Editing a nanobody against a YgjP-like metallopeptidase

The target is the YgjP-like metallopeptidase domain-containing protein from Actinobacteria bacterium BACL2 MAG-121220-bin52.

Target sequence: MGEEDLYKRSLELLAKYLPECPVKPASVTWRTMSERWGSCTTVERSIRISERLNGAPGYVLDYLLVHELIHLMIADHGPAFEALLARFELGKEASAYLEGYEAGVRAGN

Starting nanobody, numbered sequentially: EVQLVESGGGLVQAGGSLRLSCAASGRTISNYPMGWFRQAPGKERTFVARITARLGITYYADSVKGRFTISRDNAKNTVYLQMNSLKPEDTAIYYCAASENISRGDNFDYWGQGTQVTVSS

Here is the predicted structure of the unmutated complex.
């Protein structure tokens, strides 16, 4: 999946899960990351997703995109953030996938 | 408001055991990574152990691997650290921690006030 398709997917998710968000991301890009699955620079409205998720199940990628899109509105991970993220119904499944992925990488070290 | 309260610390002889408890309130710990850290006097706080939210996968610092076991009881909203074969170098204040994000175990958002563990030789 290329970055143009990643950006288009982010806009679909924004409209579906965060219709009250007043802004769009300025960019959504793949990045080499080892310590995070994604990040958002709120001032720049720029979102980065780990290349490790390219080829992951669609619901896992969507979960990470929604997580970072919420940062366009909310900087911290408090109750307001959690309430927005809970709109994504496969969050527990996505979280479990990411835990299993990390465990597999660490076992190979 | 999330509160983490540690208990079970104390004075113990080298070779002995202690079990630390971390009772959480305000949030359900089953949704969050949980961990234990420790800080010896005059030193930085260091990682001891963590457990993941969904699958319960555990990670340990090399210095405690095989001696310490992290576990959780979701019904009691409590995390434990079973510490066996204690050494004087395990002497520290032990902190319970919780994370709300998809980060490694050294990126924790909530902290308890700590419980003292002292291991005499």
């Amino acid at each position: 999946m290329g970055e143009e398709d990643l950006y288009k997917r982010s806009l679909e998710l924004l409209a579906k899960y965060l219709p009250e968000c007043p802004v769009k991301p300025a960019s959504v890009t793949w990045r080499t990351m080892s310590e995070r699955w994604g990040s958002c620079t709120t001032v720049e409205r720029s979102i980065r997703i780990s290349e490790r998720l390219n080829g992951a199940p669609g619901y896992v990628l969507d979960y990470l995109l929604v997580h970072e899109l919420i940062h366009l509105m909310i900087a911290d991970h408090g109750p307001a953030f959690e309430a927005l993220l809970a709109r994504f119904e496969l969050g527990k499944e996505a979280s479990a996938y990411l835990e299993g992925y990390e465990a597999g990488v660490r076992a190979g070290n | 408001e999330v509160q983490l309260v540690e208990s079970g610390g104390g004075l113990v002889q080298a070779g002995g055991s202690l079990r630390l408890s971390c009772a959480a309130s305000g949030r359900t710990i089953s949704n969050y990574p949980m961990g234990w850290f420790r800080q010896a006097p005059g030193k930085e706080r260091t990682f001891v152990a963590r457990i993941t939210a969904r699958l319960g996968i555990t990670y340990y610092a090399d210095s405690v691997k095989g001696r310490f076991t992290i576990s959780r009881d979701n019904a009691k909203n409590t995390v434990y650290l079973q510490m066996n074969s204690l050494k004087p170098e395990d002497t520290a204040i032990y902190y319970c921690a919780a994370s709300e994000n998809i980060s490694r175990g050294d990126n924790f958002d909530y902290w308890g006030q700590g419980t003292q563990v002292t291991v005499s030789s």

All structures and binding effects here are judgments from a prediction model, not measurements.

1. Q: What does A53S do in CDR2, where the alanine's backbone hydrogen-bonds to target E99? A: It ties in silico with the starting design, which remains the template for further edits. Serine adds a side-chain hydrogen bond to E99, perhaps merely replacing one to water.

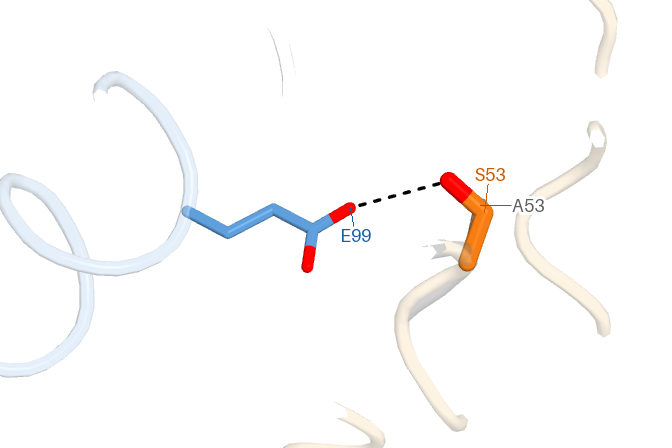
A53S beside target E99, with the old side chain gray, the new one orange and the target blue. Here and below, any dashes link polar atoms that lie close in one sampled model; the text follows the consensus of the predictions, so the two can differ.

2. Q: What about Y32F with Y110R? In CDR1, Y32 hydrogen-bonds to and rests against target E82, while CDR3's Y110 grazes target H77. A: The pair underperforms in silico and is dropped. The model cannot place the nanobody reliably, so contacts offer no explanation.

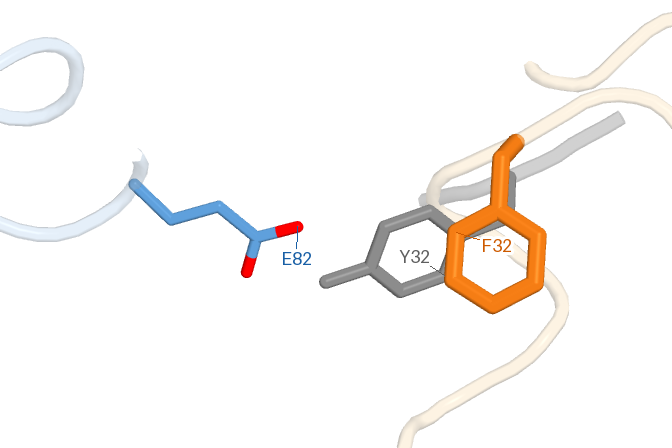
Y32F beside target E82.

3. Q: CDR3's E100 lies against target H77, near the like charge of target E82. What follows from E100D? A: It outperforms in silico and becomes the template. Aspartate hydrogen-bonds to H77 and forms a salt bridge with target R36. Binder I102 gains a backbone bond to target W37, though binder R50 loses its bridge to target E102. The shorter side chain may let CDR3 settle closer.

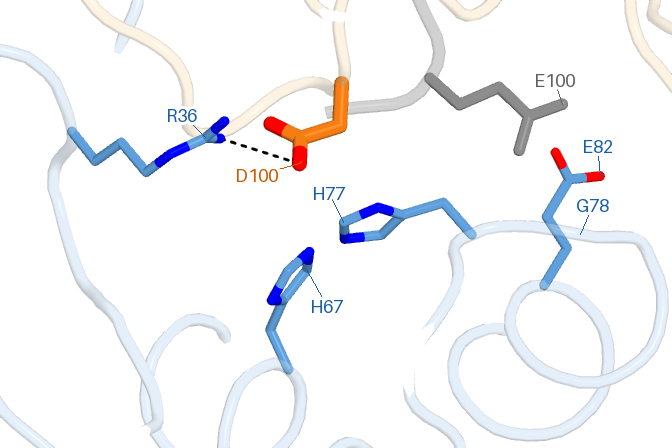
E100D among target R36, H67, H77 and E82.

4. Q: How does R50K fare with A53S? CDR2's R50 sits near target R106, and A53's backbone bonds to target E99. A: This design underperforms in silico, so the template stays. Lysine keeps the like charge near R106 and serine again bonds to E99, but CDR3 loses links to target R36 and W37. Since A53S alone was neutral earlier, R50K is the likelier cause.

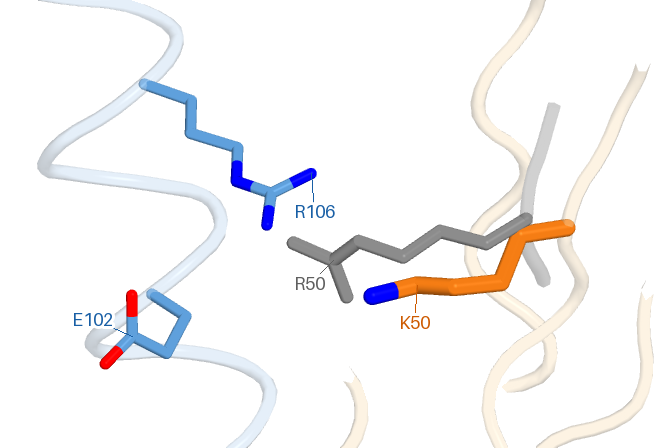
R50K near target E102 and R106.

5. Q: What happens with R54V and D100S? CDR2's R54 lies along target helix residues K92, S95, A96 and E99, while D100 engages target R36 and H77. A: Performance is level in silico, and neither edit is kept. The pose shifts, with valine still on the helix and serine bonding to H77's backbone. Relieving repulsion from K92 may offset the lost R36 salt bridge.

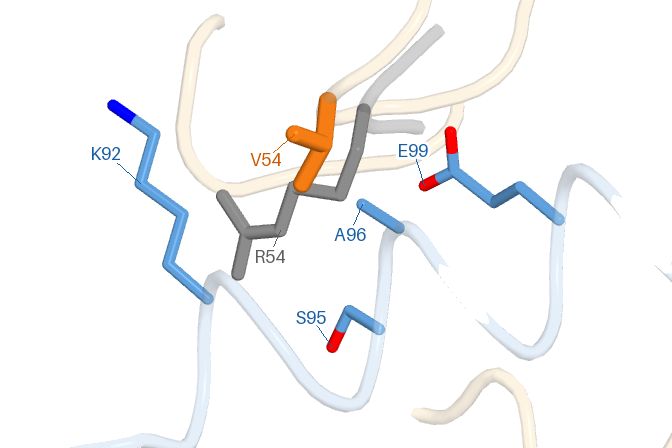
R54V along target K92, S95, A96 and E99.

6. Q: CDR2's Y59 leans on target R106. What does Y59R do? A: It underperforms in silico and is discarded. Arginine keeps the contact but brings positive charges together, probably a poor exchange for an aromatic ring. Binder S103 also loses its hydrogen bond to target R36.

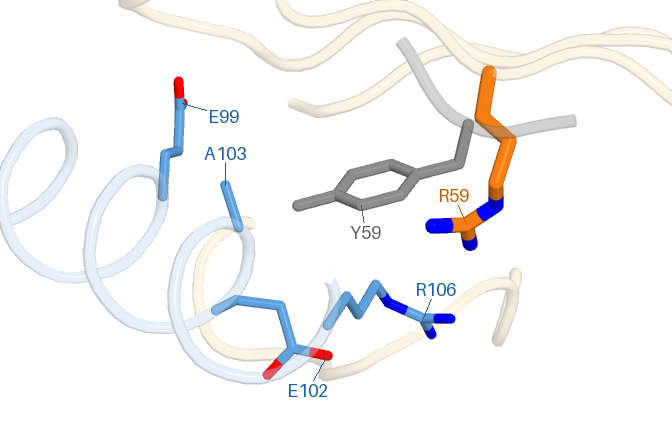
Y59R near target E99, E102, A103 and R106.

7. Q: How do R54V, N101V and R104Y fare together? R54 lies near target K92, and CDR3's N101 skims target Y63, S95 and L98. R104 covers target E35, R36 and W37, bridging to target E102 but nearing target R52. A: The trio outperforms in silico and is carried forward. V54 touches target A96, V101 meets Y63, and Y104 lies against E35, W37 and E102. Binder R50 regains its E102 bridge, and D100 bonds to target H67. Less repulsion and better nonpolar contact may both contribute.

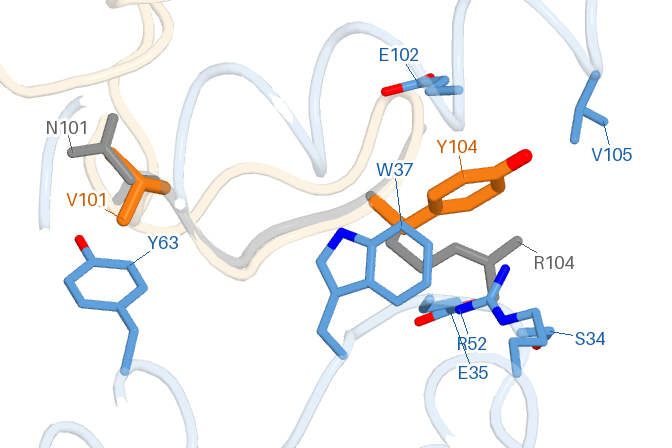
R104Y and N101V among target E35, W37, R52, Y63 and E102.

8. Q: What does Y32F do alone, removing the hydroxyl that bonds to target E82? A: It matches the template in silico and is not adopted. The ring still rests on E82, suggesting that the bond is dispensable and that Y110R was the trouble in trial 2, albeit on another template.

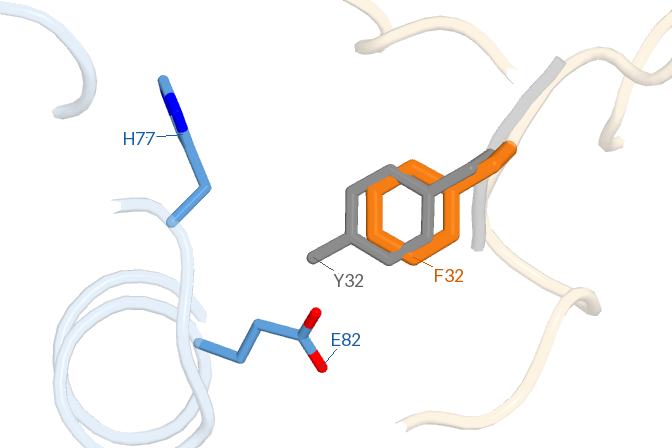
Y32F near target H77 and E82.

9. Q: What about L55A, D100N and Y104F? CDR2's L55 touches target A96 and E99, D100 bonds to target H67 and H77, and Y104 covers target E35, W37 and E102. A: In silico, the set underperforms badly and is dropped. Alanine gives up A96 and asparagine loses both histidine bonds, while phenylalanine keeps tyrosine's contacts. That points toward the first two edits without isolating either.

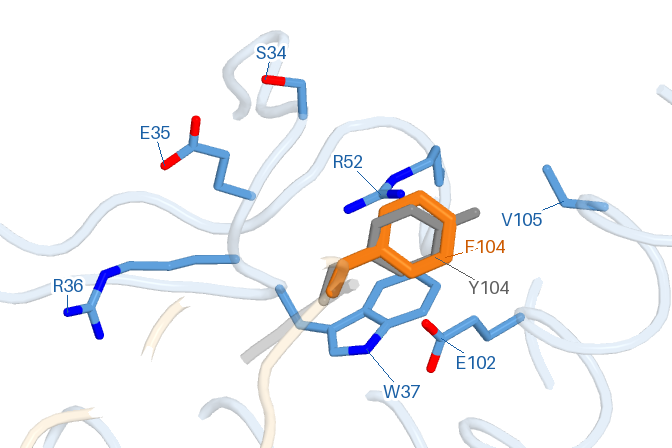
Y104F among target S34, E35, W37 and E102.

10. Q: CDR2's T52 hydrogen-bonds to target E99, and V101 touches target Y63. What follows from T52I with V101N? A: The pair underperforms by a wide margin in silico, leaving the template unchanged. Isoleucine cannot make the bond, asparagine trades Y63 for target S95, and binder Y32 leaves target E82. Either polarity swap could be responsible.

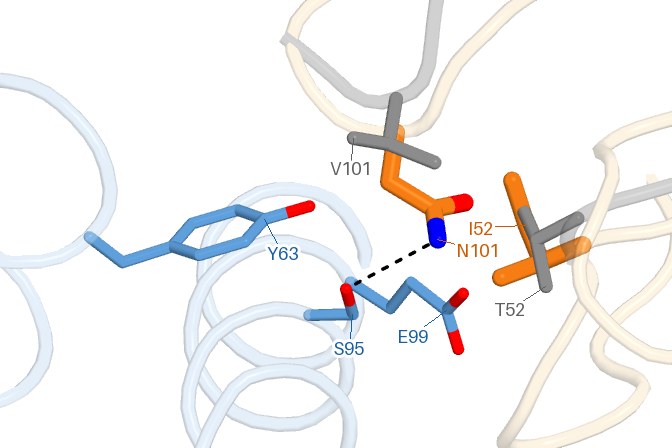
V101N and T52I with target Y63, S95 and E99.

11. Q: What does Y104D do, replacing the ring against target E35, W37 and E102? A: It draws level in silico and is not kept. Aspartate forms a salt bridge with target R52, possibly balancing the loss of a backbone bond to E35 and of binder D106's bridge to target R106.

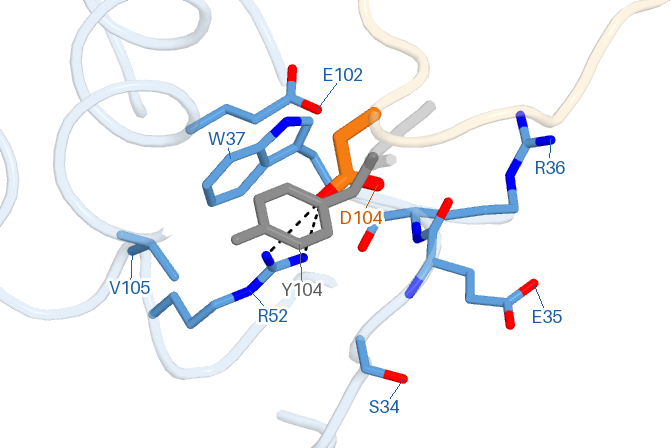
Y104D among target E35, R36, W37 and R52.

12. Q: How do A53K, G105N and D106W fare? The backbones of A53 and CDR3's G105 bond to target E99 and E102 respectively, and D106 pairs with target R106. A: Together they underperform in silico and are set aside. Lysine adds no contact, N105 has no stable partner, and tryptophan trades the salt bridge for contact with target E35. The lost polar links may explain the decline.

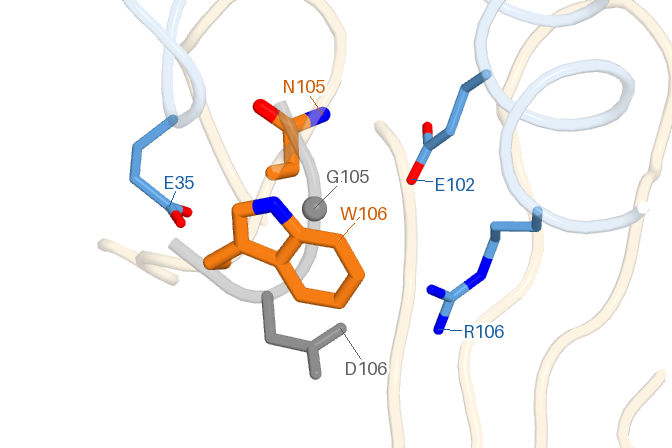
D106W and G105N near target E35, E102 and R106.

13. Q: What happens with Y59I, where tyrosine rests on target R106? A: It underperforms heavily in silico, so tyrosine stays. Isoleucine still touches R106, and the contacts do not explain so large a drop. Perhaps a flat ring stacks against that arginine better than either replacement tried.

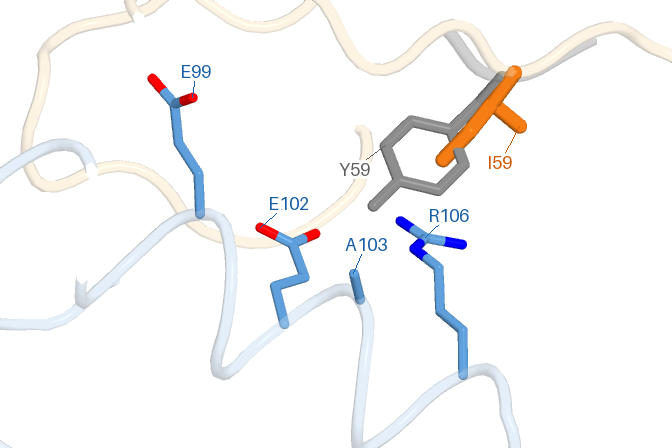
Y59I near target E99, E102, A103 and R106.

14. Q: CDR2's G56 only brushes target E99. What does G56P do? A: Little changes in silico, and the template stands. Proline finds no lasting contact, and binder T52 loses its hydrogen bond to E99, suggesting that this bond alone does not explain trial 10.

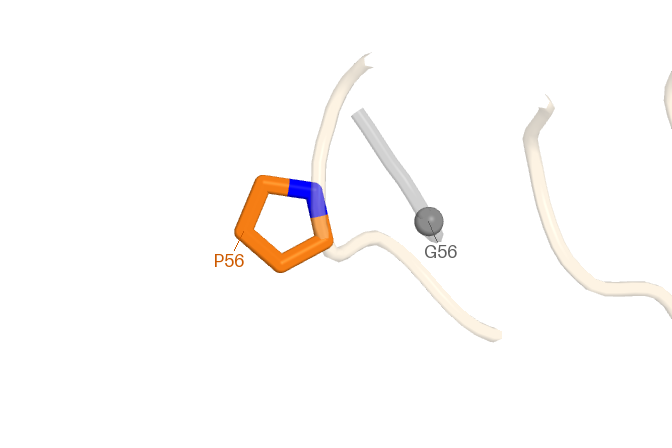
G56P, with no target residue close enough to draw.

15. Q: What about S103Y with N107R in CDR3? S103 skims target E35, R36 and W37, while N107 rests on E35. A: The pair strongly outperforms in silico and becomes the template. Tyrosine lies against target R36 and H77, and binder T28 and N31 gain bonds to target E82. R107 sits near R36's like charge, so tyrosine's added surface is the likelier benefit, though neither edit is tested alone.

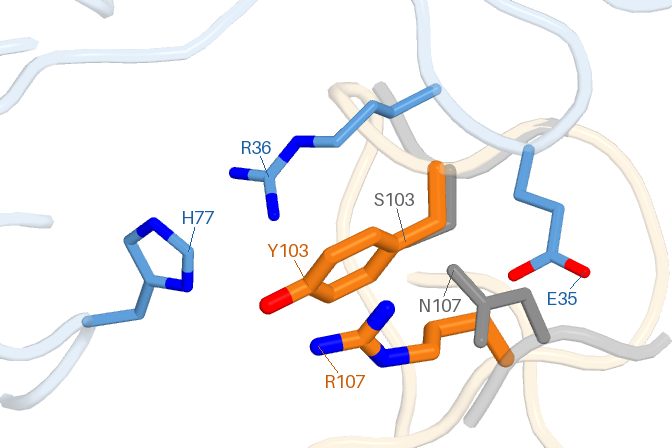
S103Y and N107R beside target E35, R36 and H77.

16. Q: How do N31D, T52R and Y110T fare? CDR1's N31 hydrogen-bonds to target E82 and K92, T52 to target E99, and Y110 to the backbone of target H77 and G78. A: They underperform sharply in silico and are dropped. The pose shifts, and although the new arginine bridges to target E102, D31 and T110 disengage. Repulsion from E82, crowding at position 52 and the missing ring could each contribute.

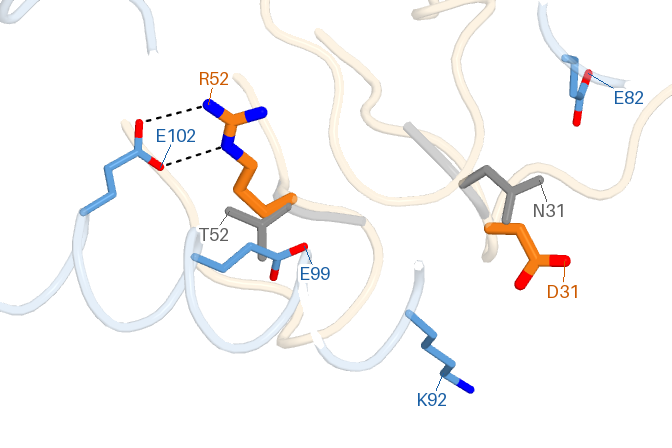
T52R and N31D with target E82, K92, E99 and E102.

The best design comes from trial 15 and far outperforms the start in silico. It carries R54V, E100D, N101V, S103Y, R104Y and N107R.

Final sequence: EVQLVESGGGLVQAGGSLRLSCAASGRTISNYPMGWFRQAPGKERTFVARITAVLGITYYADSVKGRFTISRDNAKNTVYLQMNSLKPEDTAIYYCAASDVIYYGDRFDYWGQGTQVTVSS

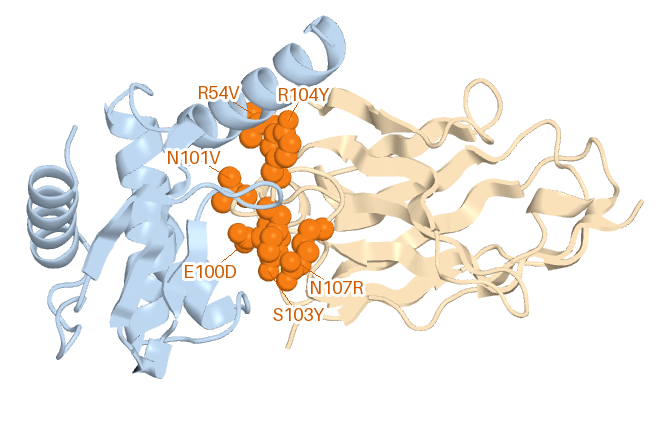
The final complex, with the target pale blue, the binder pale orange and the changed side chains as orange spheres.

The predictions favor a CDR3 fitted against the target's E35–W37 loop and its H67 and H77. That means a short aspartate at binder position 100, valine at 101 against target Y63, I102 along target W37, and tyrosines at 103 and 110 by H77. Position 104 accepts tyrosine or aspartate. Several of these preferences rest on combined edits.

Along the target's K92–R106 helix, the predictions favor CDR2 backbone bonds from positions 53–55 to target E99, supported by R50, a small T52, nonpolar residues at 54 and 55, and especially an aromatic Y59. In CDR1, target E82 appears to suit a neutral N31 and either tyrosine or phenylalanine at 32. The clearest changes to avoid are arginine or isoleucine at 59. More tentatively, avoid lysine at 50, bulk at 52, asparagine at 100 and losing the ring at 110.